Shaping a minibinder against a bacterial response regulator

A lone phenylalanine sits on one helix of the target site, near a run of hydrophobic strand residues bordered by arginines. The target is a response regulator from Alphaproteobacteria, possibly just one domain of it.

Target sequence: MAKILLVEDDPRIASFVTRGLKAEGHMLDIAGNGQTAMAMMRKADYPLVILDRMLPDFDGVTVCRQMRSENITARVLMLTARDA

Starting minibinder, 70 residues: DDDDEEFTYEFTIKNPDGFEITVVVTARGDRDFDDVLVNRVFLTILLALARLLLNAPDDDDDIELTIRPL

Predicted starting complex, target first:
Amino acid sequence: MAKILLVEDDPRIASFVTRGLKAEGHMLDIAGNGQTAMAMMRKADYPLVILDRMLPDFDGVTVCRQMRSENITARVLMLTARDA
Amino acid sequence: DDDDEEFTYEFTIKNPDGFEITVVVTARGDRDFDDVLVNRVFLTILLALARLLLNAPDDDDDIELTIRPL
């Protein structure tokens, strides 16, 4: 039982992922952008952050670098969608 | 067979050391169905990776999952 942070701006994708992870017994918080994600990570420990690379405010890589500069050691699963 | 289409998606799993695993999924169906199938494959892979990352605390922490229609 782990608390996971999902950083995803599309609410349909966020809902879909949340349902799957909750069915596996995980708790999730959701952030819709990088700034909100950082604020949440400062307030709580997340062993895993699922992080969309394309966010409305930042590249997900930028969020990951900021996490490390603030000594946030959560493991990151980065999600990238390429266009057809 | 008038309305069966093949759709192919590439799922790439990469870690920072440059290892790369590619899973190619081909599905047959109409266009409306392929989005449901791709999302189910995506969720299956995502759940497996989340379980791996939570249960195997190795020092190679980050994994990138890329989805690309072909």
């Amino acid at each position: 039982m782990a608390k996971i942070l999902l950083v995803e701006d599309d609410p349909r994708i966020a809902s879909f992922v949340t349902r799957g992870l909750k069915a596996e017994g995980h708790m999730l918080d959701i952030a819709g952008n990088g700034q909100t994600a950082m604020a949440m990570m400062r307030k709580a420990d997340y062993p895993l952050v699922i992080l969309d690379r394309m966010l409305p405010d930042f590249d997900g890589v930028t969020v990951c670098r900021q996490m490390r500069s603030e000594n946030i050691t959560a493991r990151v699963l980065m999600l990238t969608a390429r266009d057809a | 067979d008038d309305d069966d289409e093949e759709f192919t998606y590439e799922f790439t799993i990469k870690n920072p050391d440059g290892f790369e695993i590619t899973v190619v999924v081909t599905a047959r169906g109409d266009r409306d169905f392929d989005d449901v199938l791709v999302n189910r494959v995506f969720l299956t892979i995502l759940l497996a990776l989340a379980r791996l990352l939570l249960n195997a605390p190795d020092d190679d922490d980050d994994i990138e999952l890329t989805i690309r229609p072909l």

The binder lays its helix across target Phe16, Val17, Leu77 and Leu79, while its third strand pairs with the target backbone from Val76 to Arg82. All structures and binding effects here are computed by a model, not measured. Every mutation is in the binder and is made on the running best, initially the starting design.

1. Problem: What does Asp61Ala + Ile67Thr do, in the loop after the helix and in the third strand? Solution: It is predicted to impair binding, so the start remains the running best. Asp61 lay against target Arg75, and Ile67 made backbone hydrogen bonds with target Thr80 and Arg82. The new design cannot be placed reliably, and the two effects cannot be separated.

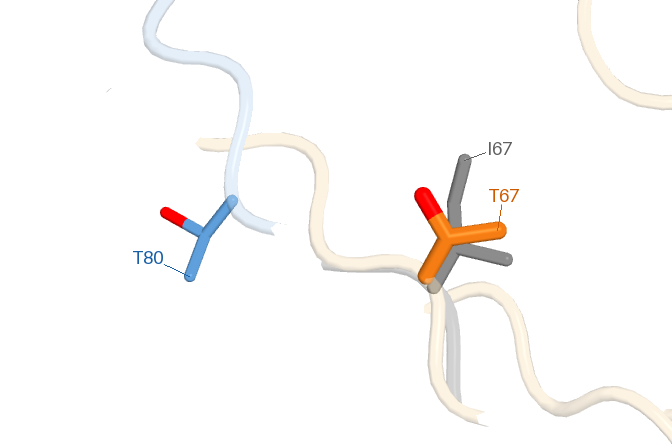
Ile67Thr beside target Thr80, with the old side chain gray, the new one orange and the target blue. Dashes in these pictures mark polar contacts in a single prediction; the discussion ignores those that don't recur across predictions.

2. Problem: How does Leu54Tyr fare at the end of the helix? Solution: Predicted binding is far weaker, and the mutation is dropped. Leucine nestled against target Ala2, Pro47 and Leu48. Tyrosine may be too bulky or polar for this corner, although there is no dependable model of its contacts.

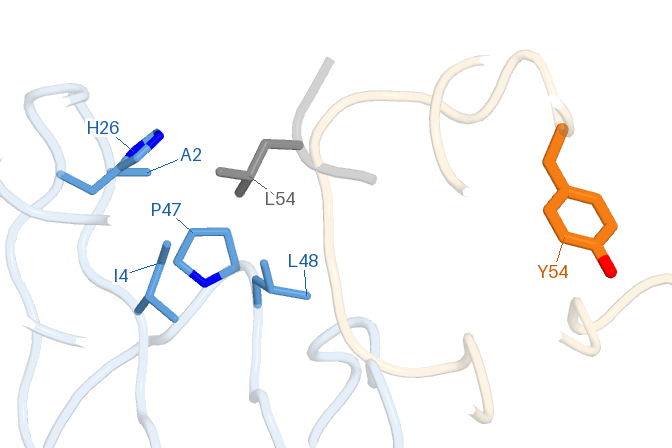
Leu54Tyr, overlaid on the earlier pose, near target Ala2, Pro47 and Leu48.

3. Problem: What follows from Phe42Trp + Leu47Lys, both in the helix? Solution: The pair is predicted to improve binding and becomes the running best. Trp42 covers target Phe16, Val17 and Leu79, as phenylalanine did, with a larger ring system. Lys47 gives up leucine's contact with target Leu21, stays against Gly20 and Glu24, and adds a salt bridge to that glutamate. Broader packing, charge pairing or both could account for the gain.

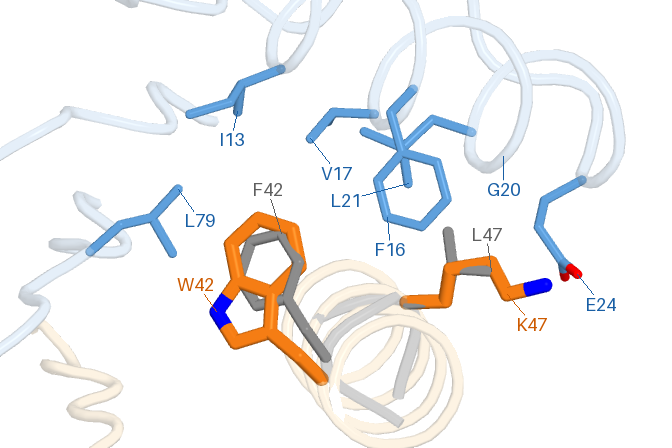
Phe42Trp + Leu47Lys facing target Phe16, Val17, Gly20, Glu24 and Leu79.

4. Problem: What happens with Asp62Glu, where the third strand begins? Solution: This design is a far better predicted binder and is carried forward. Glutamate keeps the salt bridge to target Arg68 and the contact with Val76, but loses aspartate's hydrogen bond to the Val76 backbone. Nearby, binder Asp58 gains a backbone hydrogen bond to target Arg75 as binder Asp59 loses one. Asp59 now bonds to target Thr73, and binder Leu46 reaches target Leu77. The extra methylene plausibly preserves the charge pair while letting the loop and helix settle.

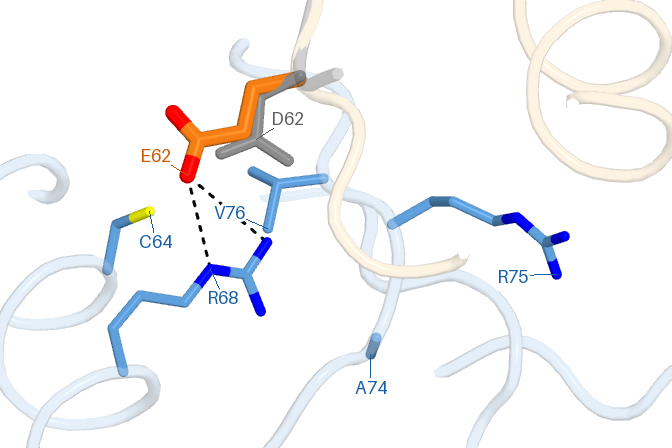
Asp62Glu with target Arg68, Arg75 and Val76.

5. Problem: Where does Asp60Asn, in the loop, leave the design? Solution: Predicted binding is essentially unchanged, and aspartate stays. The backbone hydrogen bond to target Arg68 survives removal of the charge. Asn60 gains contact with target Thr73 while binder Asp59 loses its hydrogen bond there, perhaps an even trade.

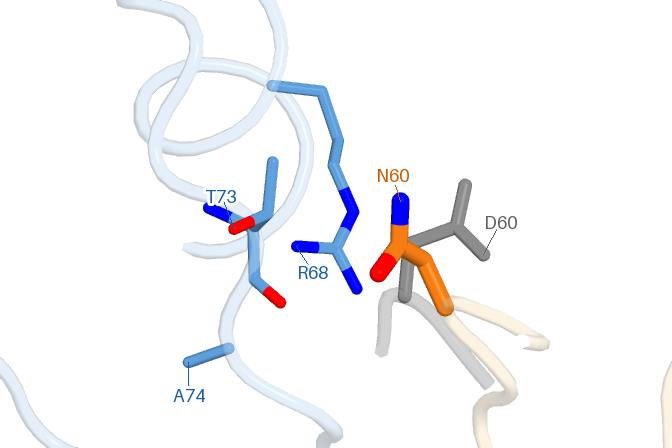
Asp60Asn near target Arg68, Thr73 and Ala74.

6. Problem: How does Leu46Trp + Ile67Val, in helix and strand, compare? Solution: It underperforms badly in silico and is set aside. Leu46 sat among target Val17, Leu21, Leu77 and Leu79, while Ile67 paired with the target strand and touched its Ala81. No trustworthy complex emerges. Tryptophan may overfill the middle of the hydrophobic patch, but valine could contribute too.

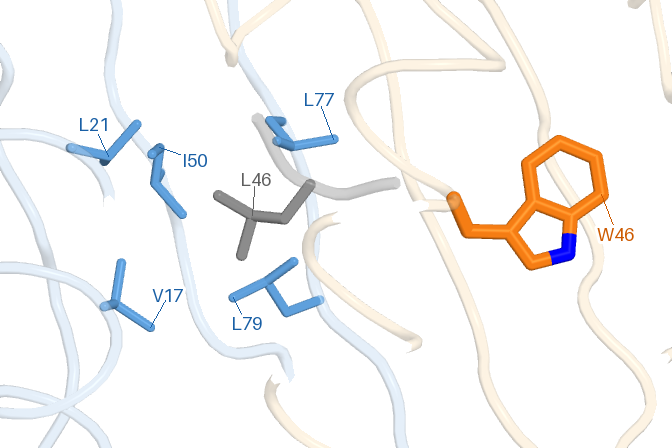
Leu46Trp, overlaid on the earlier pose, among target Val17, Leu21, Leu77 and Leu79.

7. Problem: What comes of Glu64Val + Ile67Val, both in the third strand? Solution: The design is far inferior by the score and is not kept. Val64 still touches target Met78 but cannot make glutamate's salt bridge to Arg53 or hydrogen bond to Thr80. Val67 only grazes target Thr80, Ala81 and Arg82, losing the backbone pairing. Binder Thr66 gains a hydrogen bond to target Thr80, but binder Leu46 and Asp59 lose contacts, and binder Arg68 approaches the like-charged target Arg82. Together, these changes suggest a fraying strand.

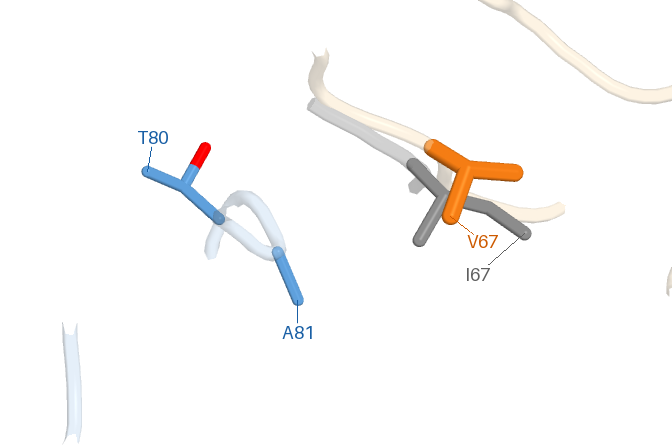
Ile67Val beside target Thr80 and Ala81.

8. Problem: What about Leu54Met + Ala56Val, where helix turns into loop? Solution: Predicted binding is much weaker, so the running best stands. Leu54 rested on target Ala2, Pro47 and Leu48, and Ala56 made a backbone hydrogen bond to target Arg75. The new arrangement is uncertain. A longer chain at 54 or a branched one at 56 might disturb this turn.

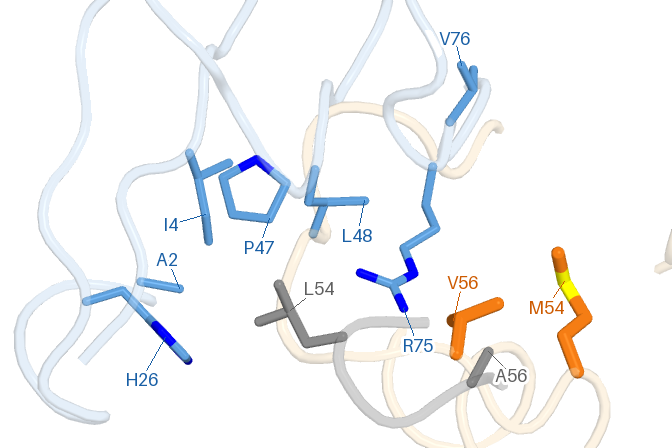
Leu54Met + Ala56Val, overlaid on the earlier pose, near target Pro47, Leu48 and Arg75.

9. Problem: What does Ile67Thr do by itself? Solution: It gives a poorer predicted binder, and isoleucine stays. Threonine retains the backbone hydrogen bonds to target Thr80 and Arg82 but loses the contact with Ala81. Farther away, binder Leu46, Asp58 and Asp59 also lose contacts. Isoleucine's nonpolar bulk seems to help seat the binder in a way that backbone pairing alone does not.

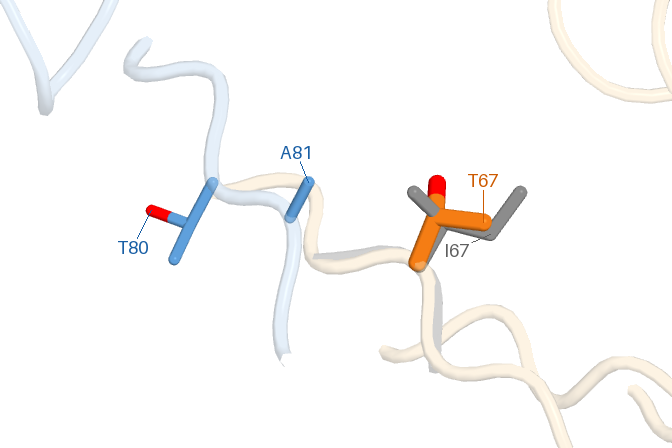
Ile67Thr next to target Thr80 and Ala81.

10. Problem: How does Asp58Glu + Leu65Thr, in loop and strand, turn out? Solution: It is predicted to impair binding severely and is discarded. Asp58 made a backbone hydrogen bond to target Arg75. Leu65 paired with target Met78 and Thr80 and leaned on Leu79. The model finds no convincing placement for the new design. Small, polar threonine probably covers that target leucine poorly, though its effect is not isolated.

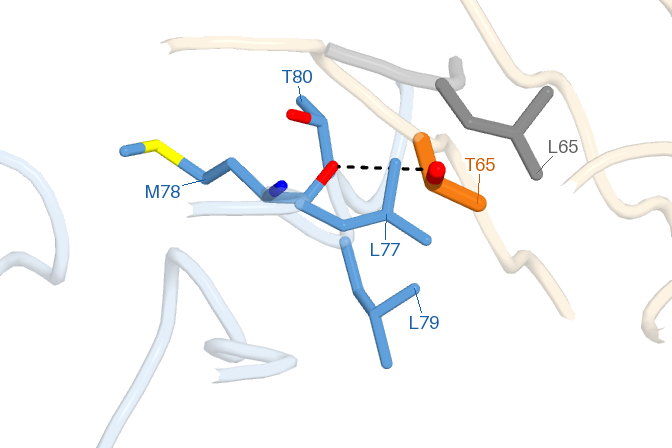
Leu65Thr along target Leu77, Met78, Leu79 and Thr80.

11. Problem: What is the effect of Leu46Met + Ile63Leu, in helix and strand? Solution: The result is a far poorer predicted binder, and neither mutation is kept. Leu46 occupied the hydrophobic patch, and Ile63 paired with target Val76 and Met78; both touched target Leu77. The new contacts cannot be read with confidence. Since both replacements are nonpolar, the loss suggests that shape matters at one or both positions.

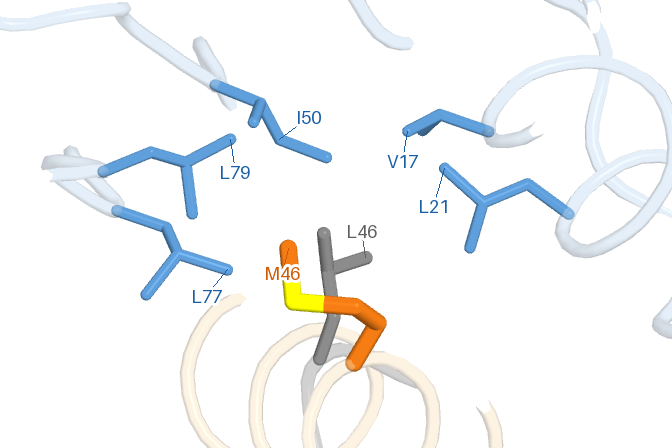
Leu46Met, overlaid on the earlier pose, among target Val17, Leu21, Leu77 and Leu79.

12. Problem: Where does Asp59Asn + Glu64Asp, in loop and strand, lead? Solution: It underperforms in silico, leaving the running best in place. Asp59 bonded to target Thr73 and Arg75, whereas Asn59 has no lasting partner. Asp64 keeps target Met78 but loses the links to Arg53 and Thr80, presumably because the shorter acid cannot reach. Binder Leu46, Asp58 and Asp60 lose contacts too, and either mutation could be responsible.

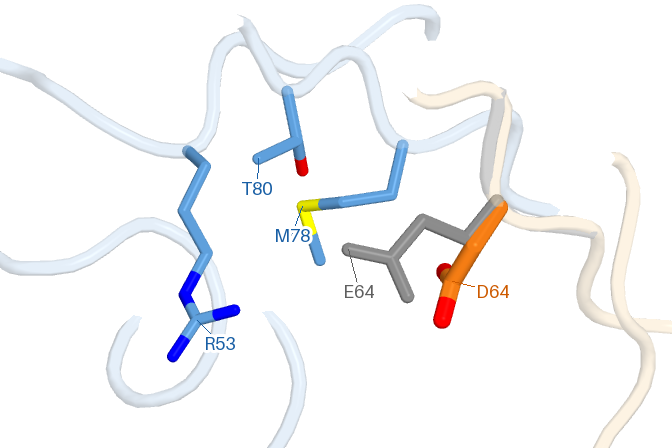
Glu64Asp with target Arg53, Met78 and Thr80.

13. Problem: What results from Ile63Leu + Leu65Tyr, both in the third strand? Solution: Predicted binding is far weaker, and the pair is dropped. The original residues paired with the target strand and rested on its Leu77 and Leu79, respectively. Altered branching or a bulky ring may spoil that fit, but no reliable structure is available to confirm it.

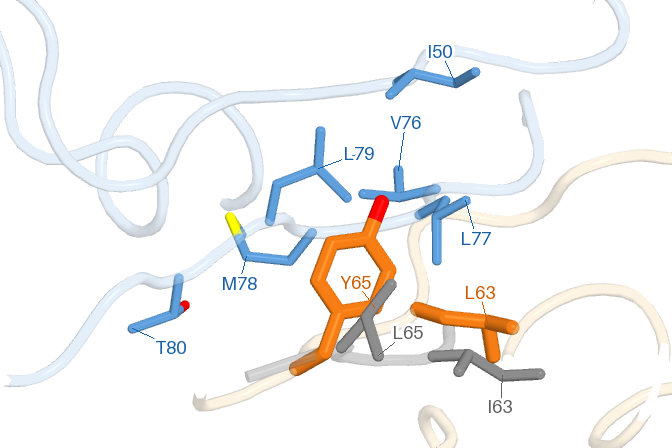
Ile63Leu + Leu65Tyr, overlaid on the earlier pose, along target Val76 through Thr80.

14. Problem: How does Asn39Ala + Asp59Pro, in helix and loop, fare? Solution: It is superior by the score and becomes the running best. Ala39 touches target Phe16, as asparagine did. Pro59 keeps the backbone pairing with target Arg75 and replaces a hydrogen bond to Thr73 with packing. Binder Asp60 now lies against target Arg68, forms a salt bridge with it and bonds to the backbone of target Ala74. Proline may stiffen the loop usefully, and alanine favors helices, so either could help.

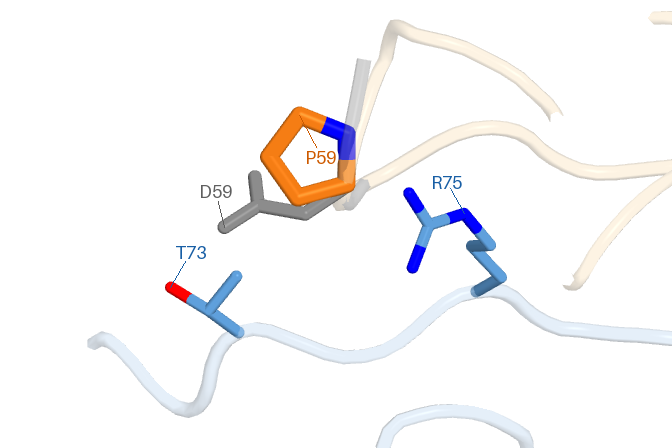
Asp59Pro beside target Thr73 and Arg75.

15. Problem: What does Glu64Thr + Ile67Thr do in the third strand? Solution: It is predicted to impair binding and is not retained. Thr64 touches target Met78 but loses Arg53 and Thr80. Thr67 keeps its backbone pairing with target Thr80 while losing Arg82 and Ala81. A new hydrogen bond from binder Thr66 to target Thr80 apparently does not compensate.

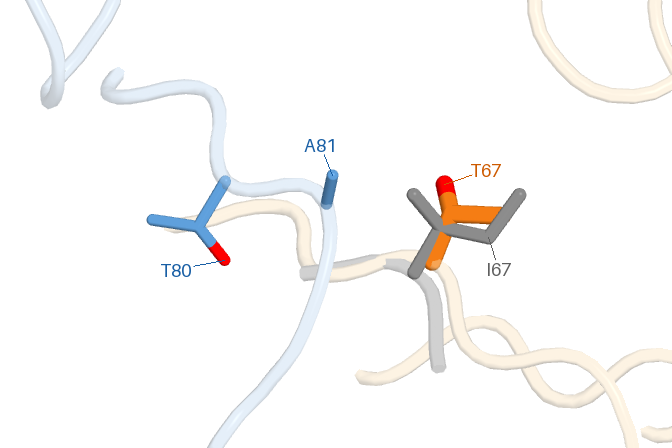
Ile67Thr near target Thr80 and Ala81.

16. Problem: What follows from Arg51Lys, in the helix? Solution: Predicted binding is about the same, and arginine stays. Although Arg51 formed a salt bridge with target Glu24 at the start, it only brushes that residue in the running best. Lysine makes no consistent contact. There is probably little to lose, with binder Lys47 already pairing with the glutamate.

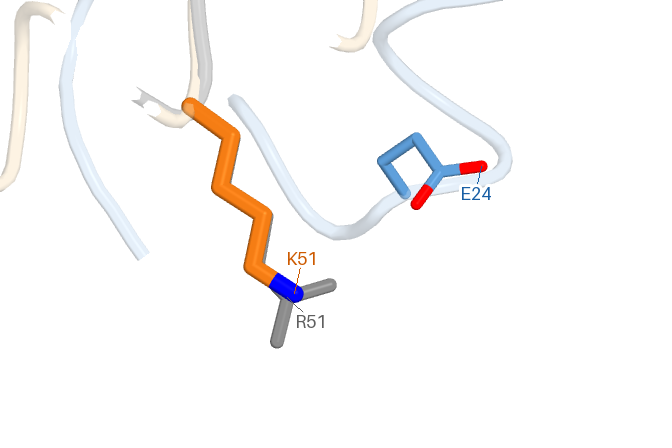
Arg51Lys with target Glu24.

The overall best is design 14, a far better predicted binder than the start, with a confidently modelled interface. It carries Asn39Ala + Phe42Trp + Leu47Lys + Asp59Pro + Asp62Glu.

Final sequence: DDDDEEFTYEFTIKNPDGFEITVVVTARGDRDFDDVLVARVWLTILKALARLLLNAPDPDDEIELTIRPL

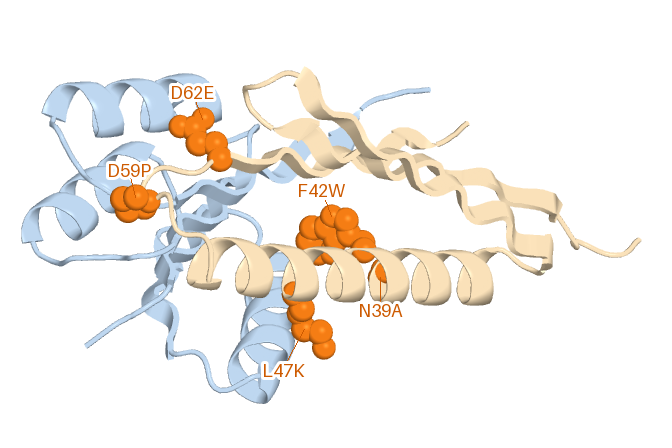
The whole final complex, with the target pale blue, the binder pale orange and side chains that differ from the start as orange spheres.

What, then, does this target want? On the binder helix, the predictions favor an aromatic at 42 against target Phe16, Val17 and Leu79, with leucines at 46, 49, 53 and 54 covering the hydrophobic surface beside it. A positive charge at 47 suits target Glu24.

On the binder strand, they favor unbroken backbone pairing through Ile63, Leu65 and Ile67, whose nonpolar side chains meet target Leu77, Leu79 and Ala81. Long acids at 62 and 64 reach target Arg68 and Arg53, and Asp62Glu is the only mutation that brings a large predicted gain alone. The favored loop holds target Arg75 by backbone hydrogen bonds and accommodates proline at 59.

The predictions argue against tyrosine at 54 and threonine at 67, each tested singly. From paired mutations, and so less firmly, they also discourage shortening Glu64 or reshaping Leu46, Ile63 and Leu65, even when the replacement is another hydrophobic residue.